Researcher: The target is a DUF3795 domain-containing protein from Eubacteriales, possibly just one domain of it. The site spans helical surface and neighbouring loops, and the binder is a nanobody.

Target sequence: MDKLIAYCGINCSTCPLFIATSTENISLKQELADKWGEIYKRTFDIEEMKCYGCKSGRKFFLSDKCNITQCNTSKGIHTCKQCSNSPCKRINEFYEWQKNNKTGVEFI

Starting nanobody: QVQLVESGGGLVQAGGSLRLSCAASGFTDDYLLLAWYRQAPGKEREWVAAIIRKDGSTKYADSVKGRFTISRDNAKNTVYLQMNSLKPEDTAVYYCYVYEDYIYWGQGTQVTVSA

Here is the predicted structure of the unmutated complex.
């Protein structure tokens, strides 16, 4: 099982926040905080810019409210691609939001 | 639009060296991260090395530390991966990666290390 593929399908191994976290790079974290601050319409501080993947238990704080993770775990599946109802409205809206807001994350 | 073209792959005996190049076009000076990834047959694509634009710092996967060096030549818009002391387990397709507004990938270049 690849722990670096999120429940929603994001490839954590290519995600810039995961890279910044795993390399402990403050400059990249600040660049991301600025970029994602514009996207999410809020200020991020450096302490918030960390993520080890949603399956690690040490994830980006916005993922704590992630209903996609909750849905997957309640069904005992590891990604939305394993769901018989996929793609559903919830995951399609998530994909579209990420694309429209240009977060730049990669899906598998 | 960003386009990345890798070159420099090939067949080499264990212990040998190769230098990969990634020619980049179409991006601004606002990229955040440059990296190399590799993918062996039947395996997941894995991160190898990264160089951060702002401070020029470099980071490496444990499996390649001391053997591989990532660098860039901003005048040529080119990223390099110098690979020394190559091992058969380094055999993979190597991909250039740029993060700016999206993640951009090159087409890949094959590296094959024979025993």
């Amino acid at each position: 099982m690849d722990k670096l593929i999120a429940y929603c399908g994001i490839n954590c191994s290519t995600c810039p926040l995961f890279i910044a976290t795993s390399t402990e790079n403050i400059s990249l974290k600040q660049e991301l905080a600025d970029k994602w601050g514009e996207i999410y319409k809020r200020t991020f501080d450096i302490e918030e810019m960390k993520c080890y993947g949603c399956k690690s238990g040490r994830k980006f704080f916005l993922s704590d409210k992630c209903n996609i993770t909750q849905c997957n775990t309640s069904k005992g599946i590891h990604t939305c691609k394993q769901c018989s109802n996929s793609p559903c409205k919830r995951i399609n809206e998530f994909y579209e939001w990420q694309k429209n807001n240009k977060t730049g994350v990669e899906f598998i | 639009q960003v386009q990345l073209v890798e070159s420099g792959g090939g067949l080499v005996q264990a212990g040998g060296s190769l230098r990969l190049s990634c020619a980049a076009s179409g991006f601004t000076d606002d990229y955040l991260l440059l990296a190399w990834y590799r993918q062996a047959p039947g395996k997941e694509r894995e991160w190898v090395a990264a160089i951060i634009r702002k401070d020029g710092s470099t980071k490496y996967a444990d499996s390649v530390k001391g053997r591989f060096t990532i660098s860039r030549d901003n005048a040529k818009n080119t990223v390099y991966l110098q690979m020394n002391s190559l091992k058969p387990e380094d055999t993979a397709v190597y991909y250039c990666y740029v993060y700016e507004d999206y993640i951009y990938w090159g087409q890949g270049t094959q590296v094959t290390v024979s025993a």

Modeller: All structures and binding changes here come from computation, not experiment. Numbering is sequential along each chain, not an antibody scheme. Edits are always on the nanobody, and each mutant is compared with the baseline, the best design so far.

Researcher: What does Tyr97→Ser/Tyr102→Glu do in CDR3? Tyr97 rests on target Thr14 and hydrogen-bonds to its backbone; Tyr102 grazes target Lys99, Lys102 and Gly104.

Modeller: Computed binding goes down, and no reliable pose emerges. Serine is probably too short to replace the tyrosine, though the glutamate may contribute.

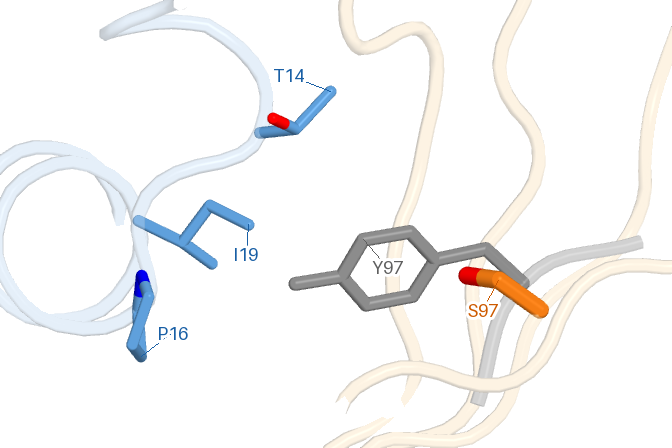
Tyr97→Ser near target Thr14, Pro16 and Ile19, with the old side chain gray, the new one orange and target residues blue. These views use one predicted model apiece and draw its polar contacts as dashes; only those that persist from model to model count as bonds in the text.

Researcher: And Ser57→Pro/Tyr99→Asn? Ser57, in CDR2, hydrogen-bonds to target Asn25. Tyr99, in CDR3, packs against target Pro16, Leu32, Lys35 and Gly104, and hydrogen-bonds to Trp36 and the Thr103 backbone.

Modeller: It underperforms in silico, with no dependable placement. Asparagine likely cannot fill the ring's space, and proline has no hydroxyl to offer.

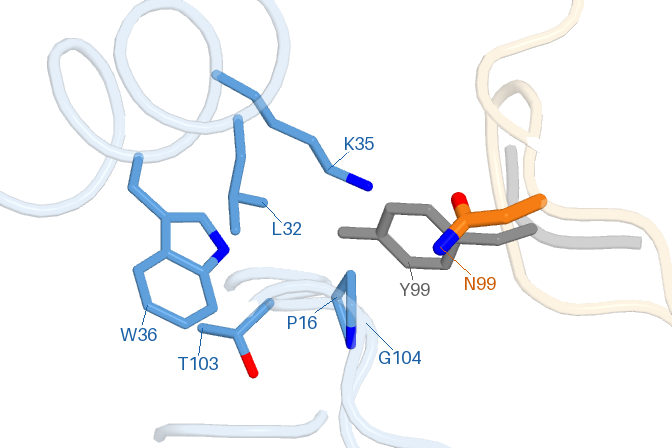
Tyr99→Asn among target Pro16, Leu32, Lys35 and Trp36.

Researcher: What about Ile52→Met/Ser57→Asn? Both old CDR2 residues contact target Asn25.

Modeller: The modelled interaction gets stronger, and this becomes the baseline. Met52 keeps target Asn25 and reaches Ser27 and Leu28, while Asn57 only brushes Asn25. Methionine's longer, flexible chain may explain the gain, but the edits aren't separated.

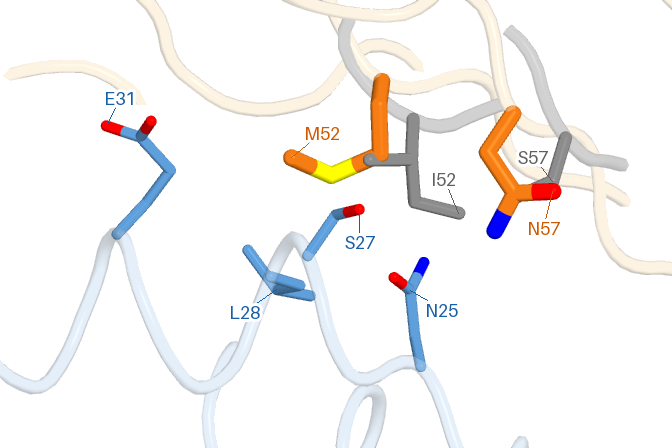
Ile52→Met/Ser57→Asn beside target Asn25, Ser27 and Leu28.

Researcher: How does Asn57→Asp/Tyr97→Trp fare? Asn57 skims target Asn25, and Tyr97 holds target Thr14.

Modeller: Computed binding drops sharply, leaving the pose uncertain. Tryptophan is bulkier and lacks tyrosine's hydroxyl, so it may fit poorly; the new charge could also matter.

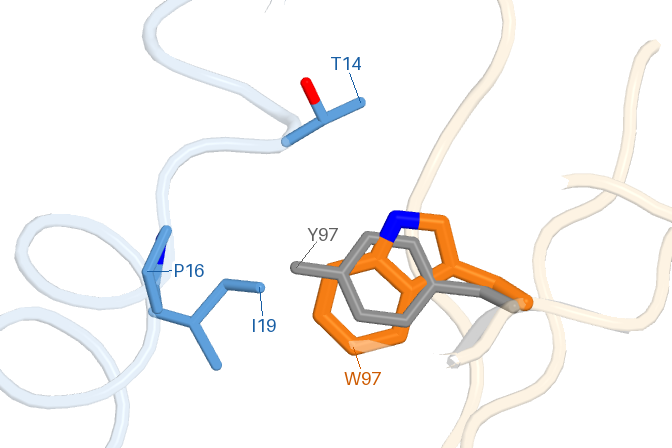
Tyr97→Trp, overlaid on the baseline pose, near target Thr14, Pro16 and Ile19.

Researcher: Take Leu32→Met/Lys59→Asn. The nanobody's Leu32, in CDR1, touches target Leu28 and Glu31. Lys59, in CDR2, lies against target Thr23 and Asn25, hydrogen-bonding to the Thr23 backbone.

Modeller: The pair is predicted to stabilize the complex, and both edits carry forward. Met32 adds target Leu32 and Lys35, while Asn59 keeps its packing and shifts its hydrogen bond to Asn25. Wider coverage of the helix may outweigh a lost salt bridge between nanobody Lys54 and target Glu31.

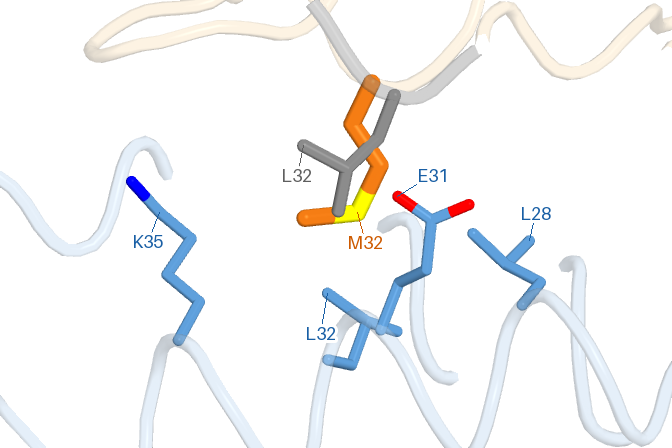
Leu32→Met against target Leu28, Glu31, Leu32 and Lys35.

Researcher: And Asn59→Asp/Tyr99→Ala? Asn59 bonds to target Asn25, and Tyr99 sits between target Pro16 and Lys35.

Modeller: The modelled interaction gets much weaker, with no trustworthy pose. Alanine presumably leaves a cavity, and aspartate loses the amide's ability to donate hydrogen bonds.

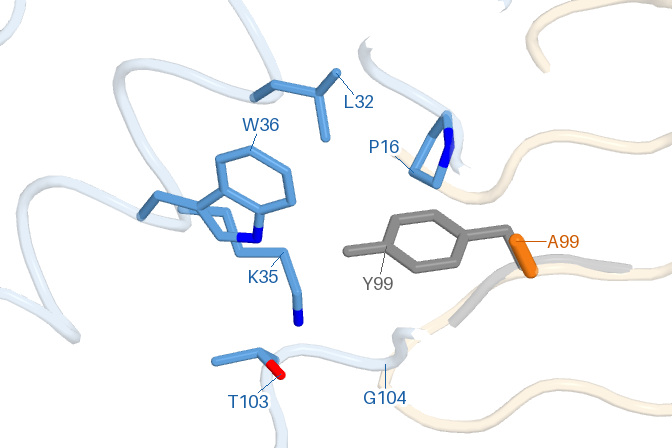
Tyr99→Ala, overlaid on the baseline pose, among target Pro16, Leu32, Lys35 and Trp36.

Researcher: What happens with Asn59→Phe/Tyr102→Gln? Asn59 contacts target Thr23 and Asn25; Tyr102 lightly touches the target loop around Lys102.

Modeller: This outperforms the baseline in silico and replaces it. Phe59 gives up the hydrogen bond but adds packing on target Ile19 and Leu28, and nanobody Asn57 now bonds to target Asn25. Gln102 only grazes target Gly104. Covering those hydrophobic residues is the likelier benefit, though neither edit is isolated.

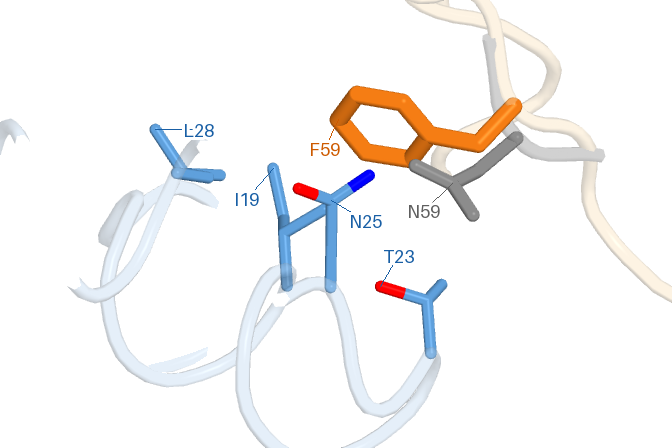
Asn59→Phe beside target Ile19, Thr23, Asn25 and Leu28.

Researcher: What of Leu33→Val/Tyr97→Trp? Leu33, in CDR1, packs against target Leu28, and Tyr97 against target Thr14.

Modeller: It is predicted to destabilize the complex severely, and no clear pose forms. Tryptophan at 97 is again a suspect, and valine may fall short of target Leu28.

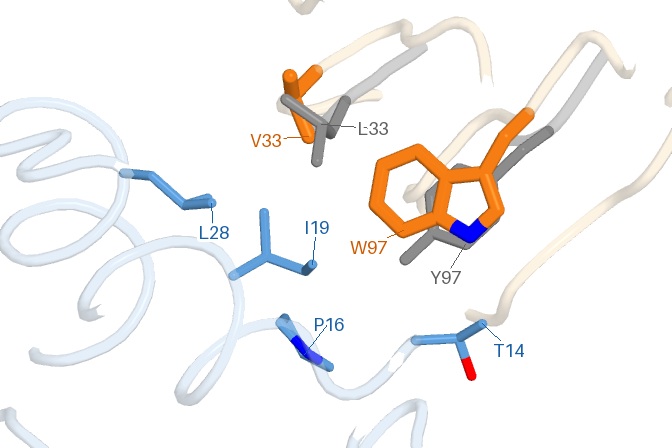
Tyr97→Trp/Leu33→Val near target Thr14, Pro16, Ile19 and Leu28.

Researcher: And Met32→Phe/Tyr99→Gly? Both old residues touch target Leu32 and Lys35.

Modeller: Computed binding falls steeply, without a settled pose. Glycine removes every side-chain contact at 99, which probably obscures whether 32 accepts a ring.

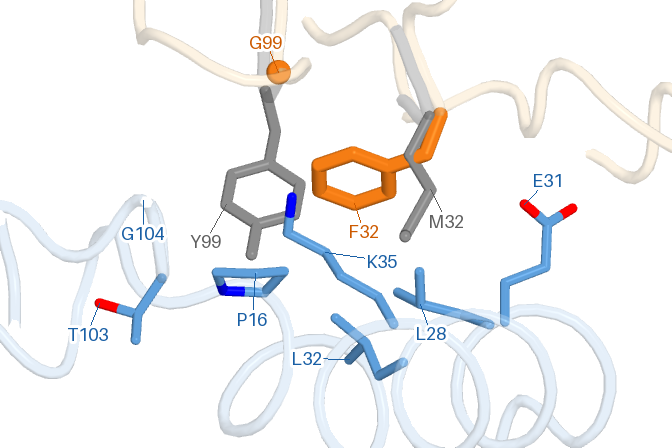
Met32→Phe/Tyr99→Gly, overlaid on the baseline pose, near target Pro16, Leu28, Leu32 and Lys35.

Researcher: How about Asn57→Gly/Ile103→Phe? Asn57 hydrogen-bonds to target Asn25, and Ile103, in CDR3, rests on target Thr14.

Modeller: That underperforms badly in silico. Gly57 makes no consistent contact, and Phe103 leaves target Thr14 for Val105 and Glu106. The ring may be too large for isoleucine's spot, and its new contacts apparently don't repay the losses.

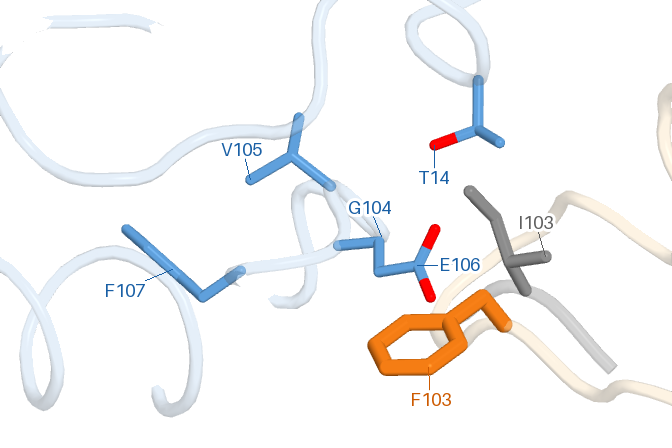
Ile103→Phe near target Thr14, Val105 and Glu106.

Researcher: What about Tyr99→Ile/Asp101→Gly? Tyr99 bonds to target Trp36 and Thr103; Asp101, also in CDR3, leans on target Lys102.

Modeller: The modelled interaction gets far weaker, and its geometry is unresolved. Hydrophobicity alone may not suffice at 99, and glycine could loosen the loop.

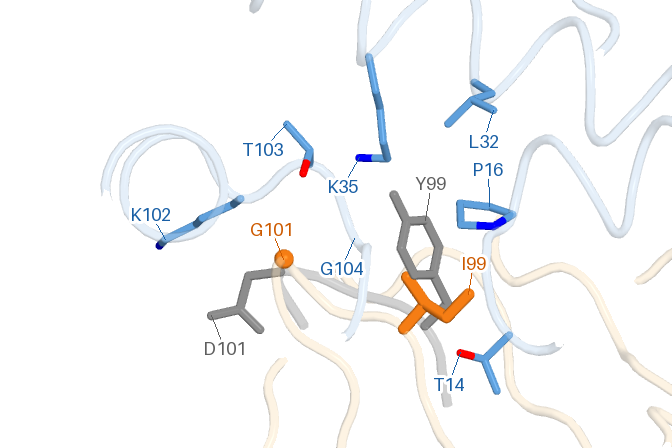
Tyr99→Ile/Asp101→Gly near target Pro16, Leu32, Lys35 and Lys102.

Researcher: And Tyr99→Asn/Ile103→Asp? The old residues cover target Pro16 and Thr14, respectively.

Modeller: A large destabilization is predicted, with no credible pose. Small polar groups probably make poor replacements for both packing surfaces.

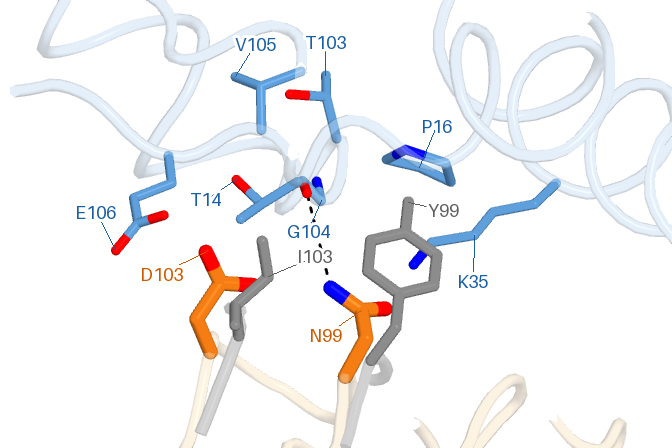
Tyr99→Asn/Ile103→Asp near target Thr14, Pro16, Lys35 and Gly104.

Researcher: How does Met52→Ile/Tyr99→Phe compare? Met52 now lies along target Ser27, Leu28 and Glu31. Tyr99 both packs and hydrogen-bonds around target Pro16 and Trp36.

Modeller: Computed binding goes down, though a pose survives. Phe99 keeps the packing but loses the bonds to target Trp36 and Thr103. Ile52 contacts target Asn25 and Leu28, while nanobody Phe59 loses target Ile19 and Leu28. The ring at 99 seems to preserve docking; the decline could come from either edit.

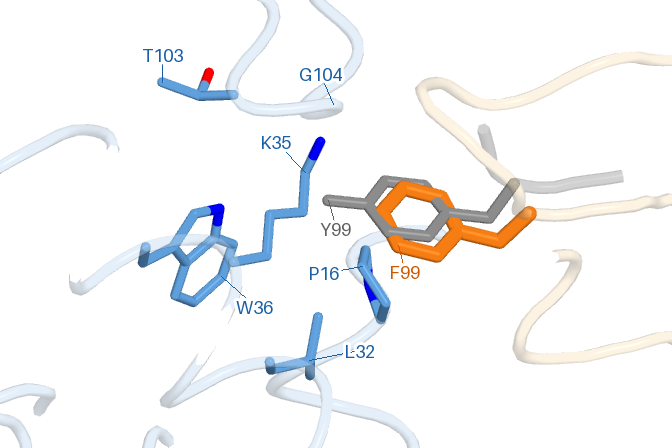
Tyr99→Phe among target Pro16, Leu32, Lys35, Trp36 and Thr103.

Researcher: Consider Leu33→Phe/Tyr97→Ala. Leu33 meets target Leu28, and Tyr97 bonds to the target's Thr14 backbone.

Modeller: The mutant underperforms by a wide margin in silico and cannot be placed reliably. Alanine cannot supply that side-chain bond, and phenylalanine may crowd target Leu28.

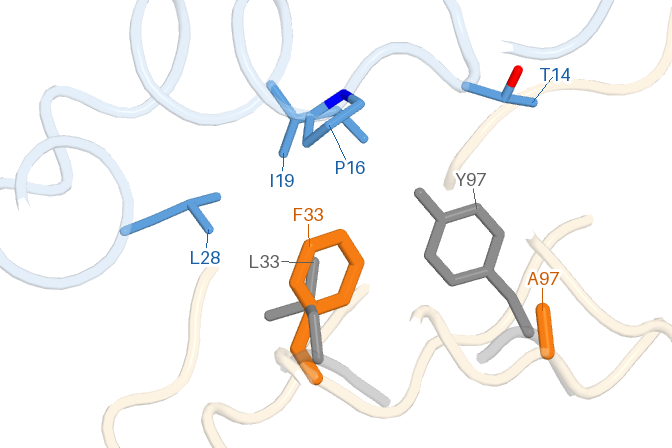
Leu33→Phe/Tyr97→Ala near target Thr14, Pro16, Ile19 and Leu28.

Researcher: And Leu33→Phe/Ile103→Asp? The old side chains pack on target Leu28 and Thr14, respectively.

Modeller: Computed binding plunges, and the pose is again uncertain. Crowding at 33 is possible, as is repulsion between Asp103 and target Glu106.

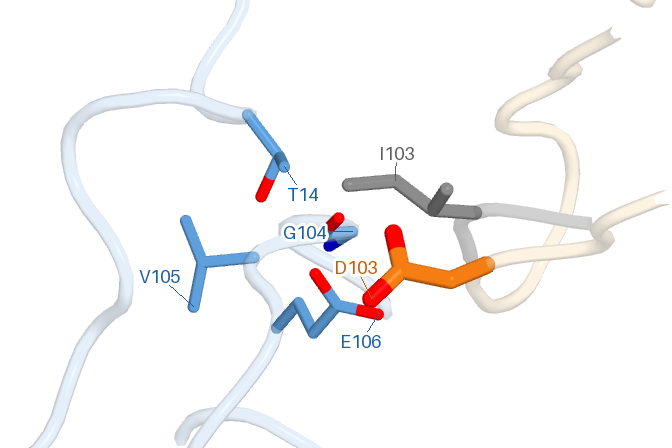
Ile103→Asp, overlaid on the baseline pose, near target Thr14, Gly104 and Glu106.

Researcher: What does Phe59→Lys/Ile103→Ala do? Phe59 covers target Ile19, Thr23, Asn25 and Leu28, while Ile103 touches target Thr14.

Modeller: It is predicted to destabilize the complex greatly, with no convincing pose. The starting design docks with Lys59, so trimming Ile103 probably contributes.

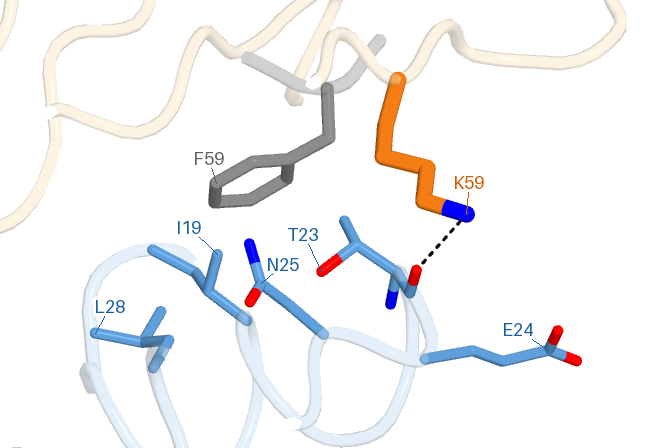
Phe59→Lys near target Ile19, Thr23, Asn25 and Leu28.

Researcher: And Met52→Ile/Phe59→Lys? Met52 and Phe59 both contact target Leu28.

Modeller: The modelled interaction becomes much weaker. Lys59 touches only target Thr23, and Ile52 trades target Ser27 and Glu31 for Asn25. Restoring these starting residues together likely leaves the helical surface less well covered.

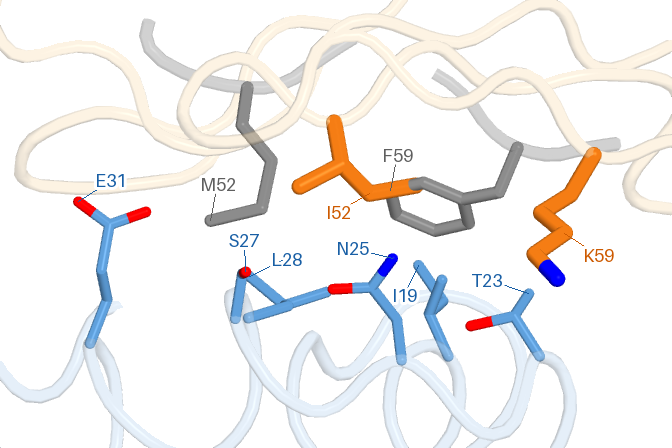
Met52→Ile/Phe59→Lys near target Ile19, Thr23, Asn25, Ser27 and Leu28.

Researcher: What about Met52→Tyr/Phe59→His? Met52 lines target Ser27, Leu28 and Glu31, and Phe59 spans target Ile19 to Leu28.

Modeller: Computed binding goes down heavily. Tyr52 adds hydrogen bonds to target Glu31 and the Ser27 backbone. His59 bonds to target Asn25 but loses Ile19 and Leu28, and nanobody Asn57 and Glu100 lose their hydrogen bonds. The new polar contacts apparently cannot offset these losses.

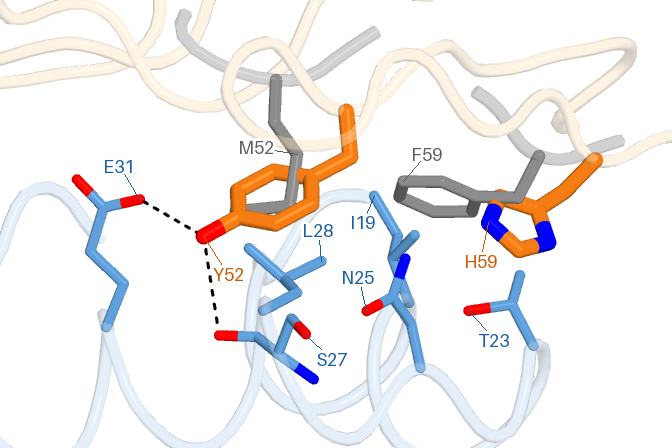
Met52→Tyr/Phe59→His near target Ile19, Asn25, Ser27, Leu28 and Glu31.

Researcher: Which design comes out best overall?

Modeller: The one carrying Leu32→Met/Ile52→Met/Ser57→Asn/Lys59→Phe/Tyr102→Gln. It far outperforms the start in silico, with a confidently predicted interface.

Final nanobody: QVQLVESGGGLVQAGGSLRLSCAASGFTDDYMLLAWYRQAPGKEREWVAAIMRKDGNTFYADSVKGRFTISRDNAKNTVYLQMNSLKPEDTAVYYCYVYEDQIYWGQGTQVTVSA

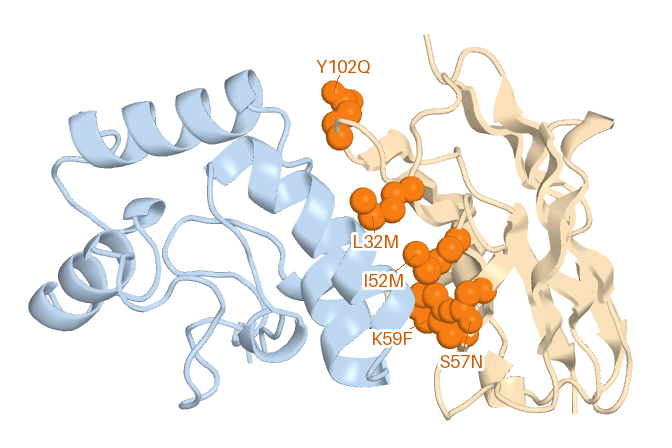
The final complex, with the target pale blue, the nanobody pale orange and side chains that differ from the start as orange spheres.

Researcher: So what does this target want from a binder?

Modeller: With the caveat that every edit comes paired, the predictions favor keeping the CDR3 core. That means Tyr99 for ring packing plus hydrogen bonds to target Trp36 and Thr103, and Tyr97 and Ile103 against target Thr14, supported by framework Tyr37 and Trp105.

Around target Ile19 and Leu28, they favor hydrophobic coverage: flexible methionines at nanobody positions 32 and 52, leucine at 33 and phenylalanine at 59. Nanobody Asp55 and Asn57 supply polar partners for target Ser27 and Asn25, while position 102 makes little contact and accepts glutamine.

They argue against removing the ring at 99, resizing 33, 97 or 103, putting a charge at 103, or trading the hydrophobic packing at 59 for a polar contact.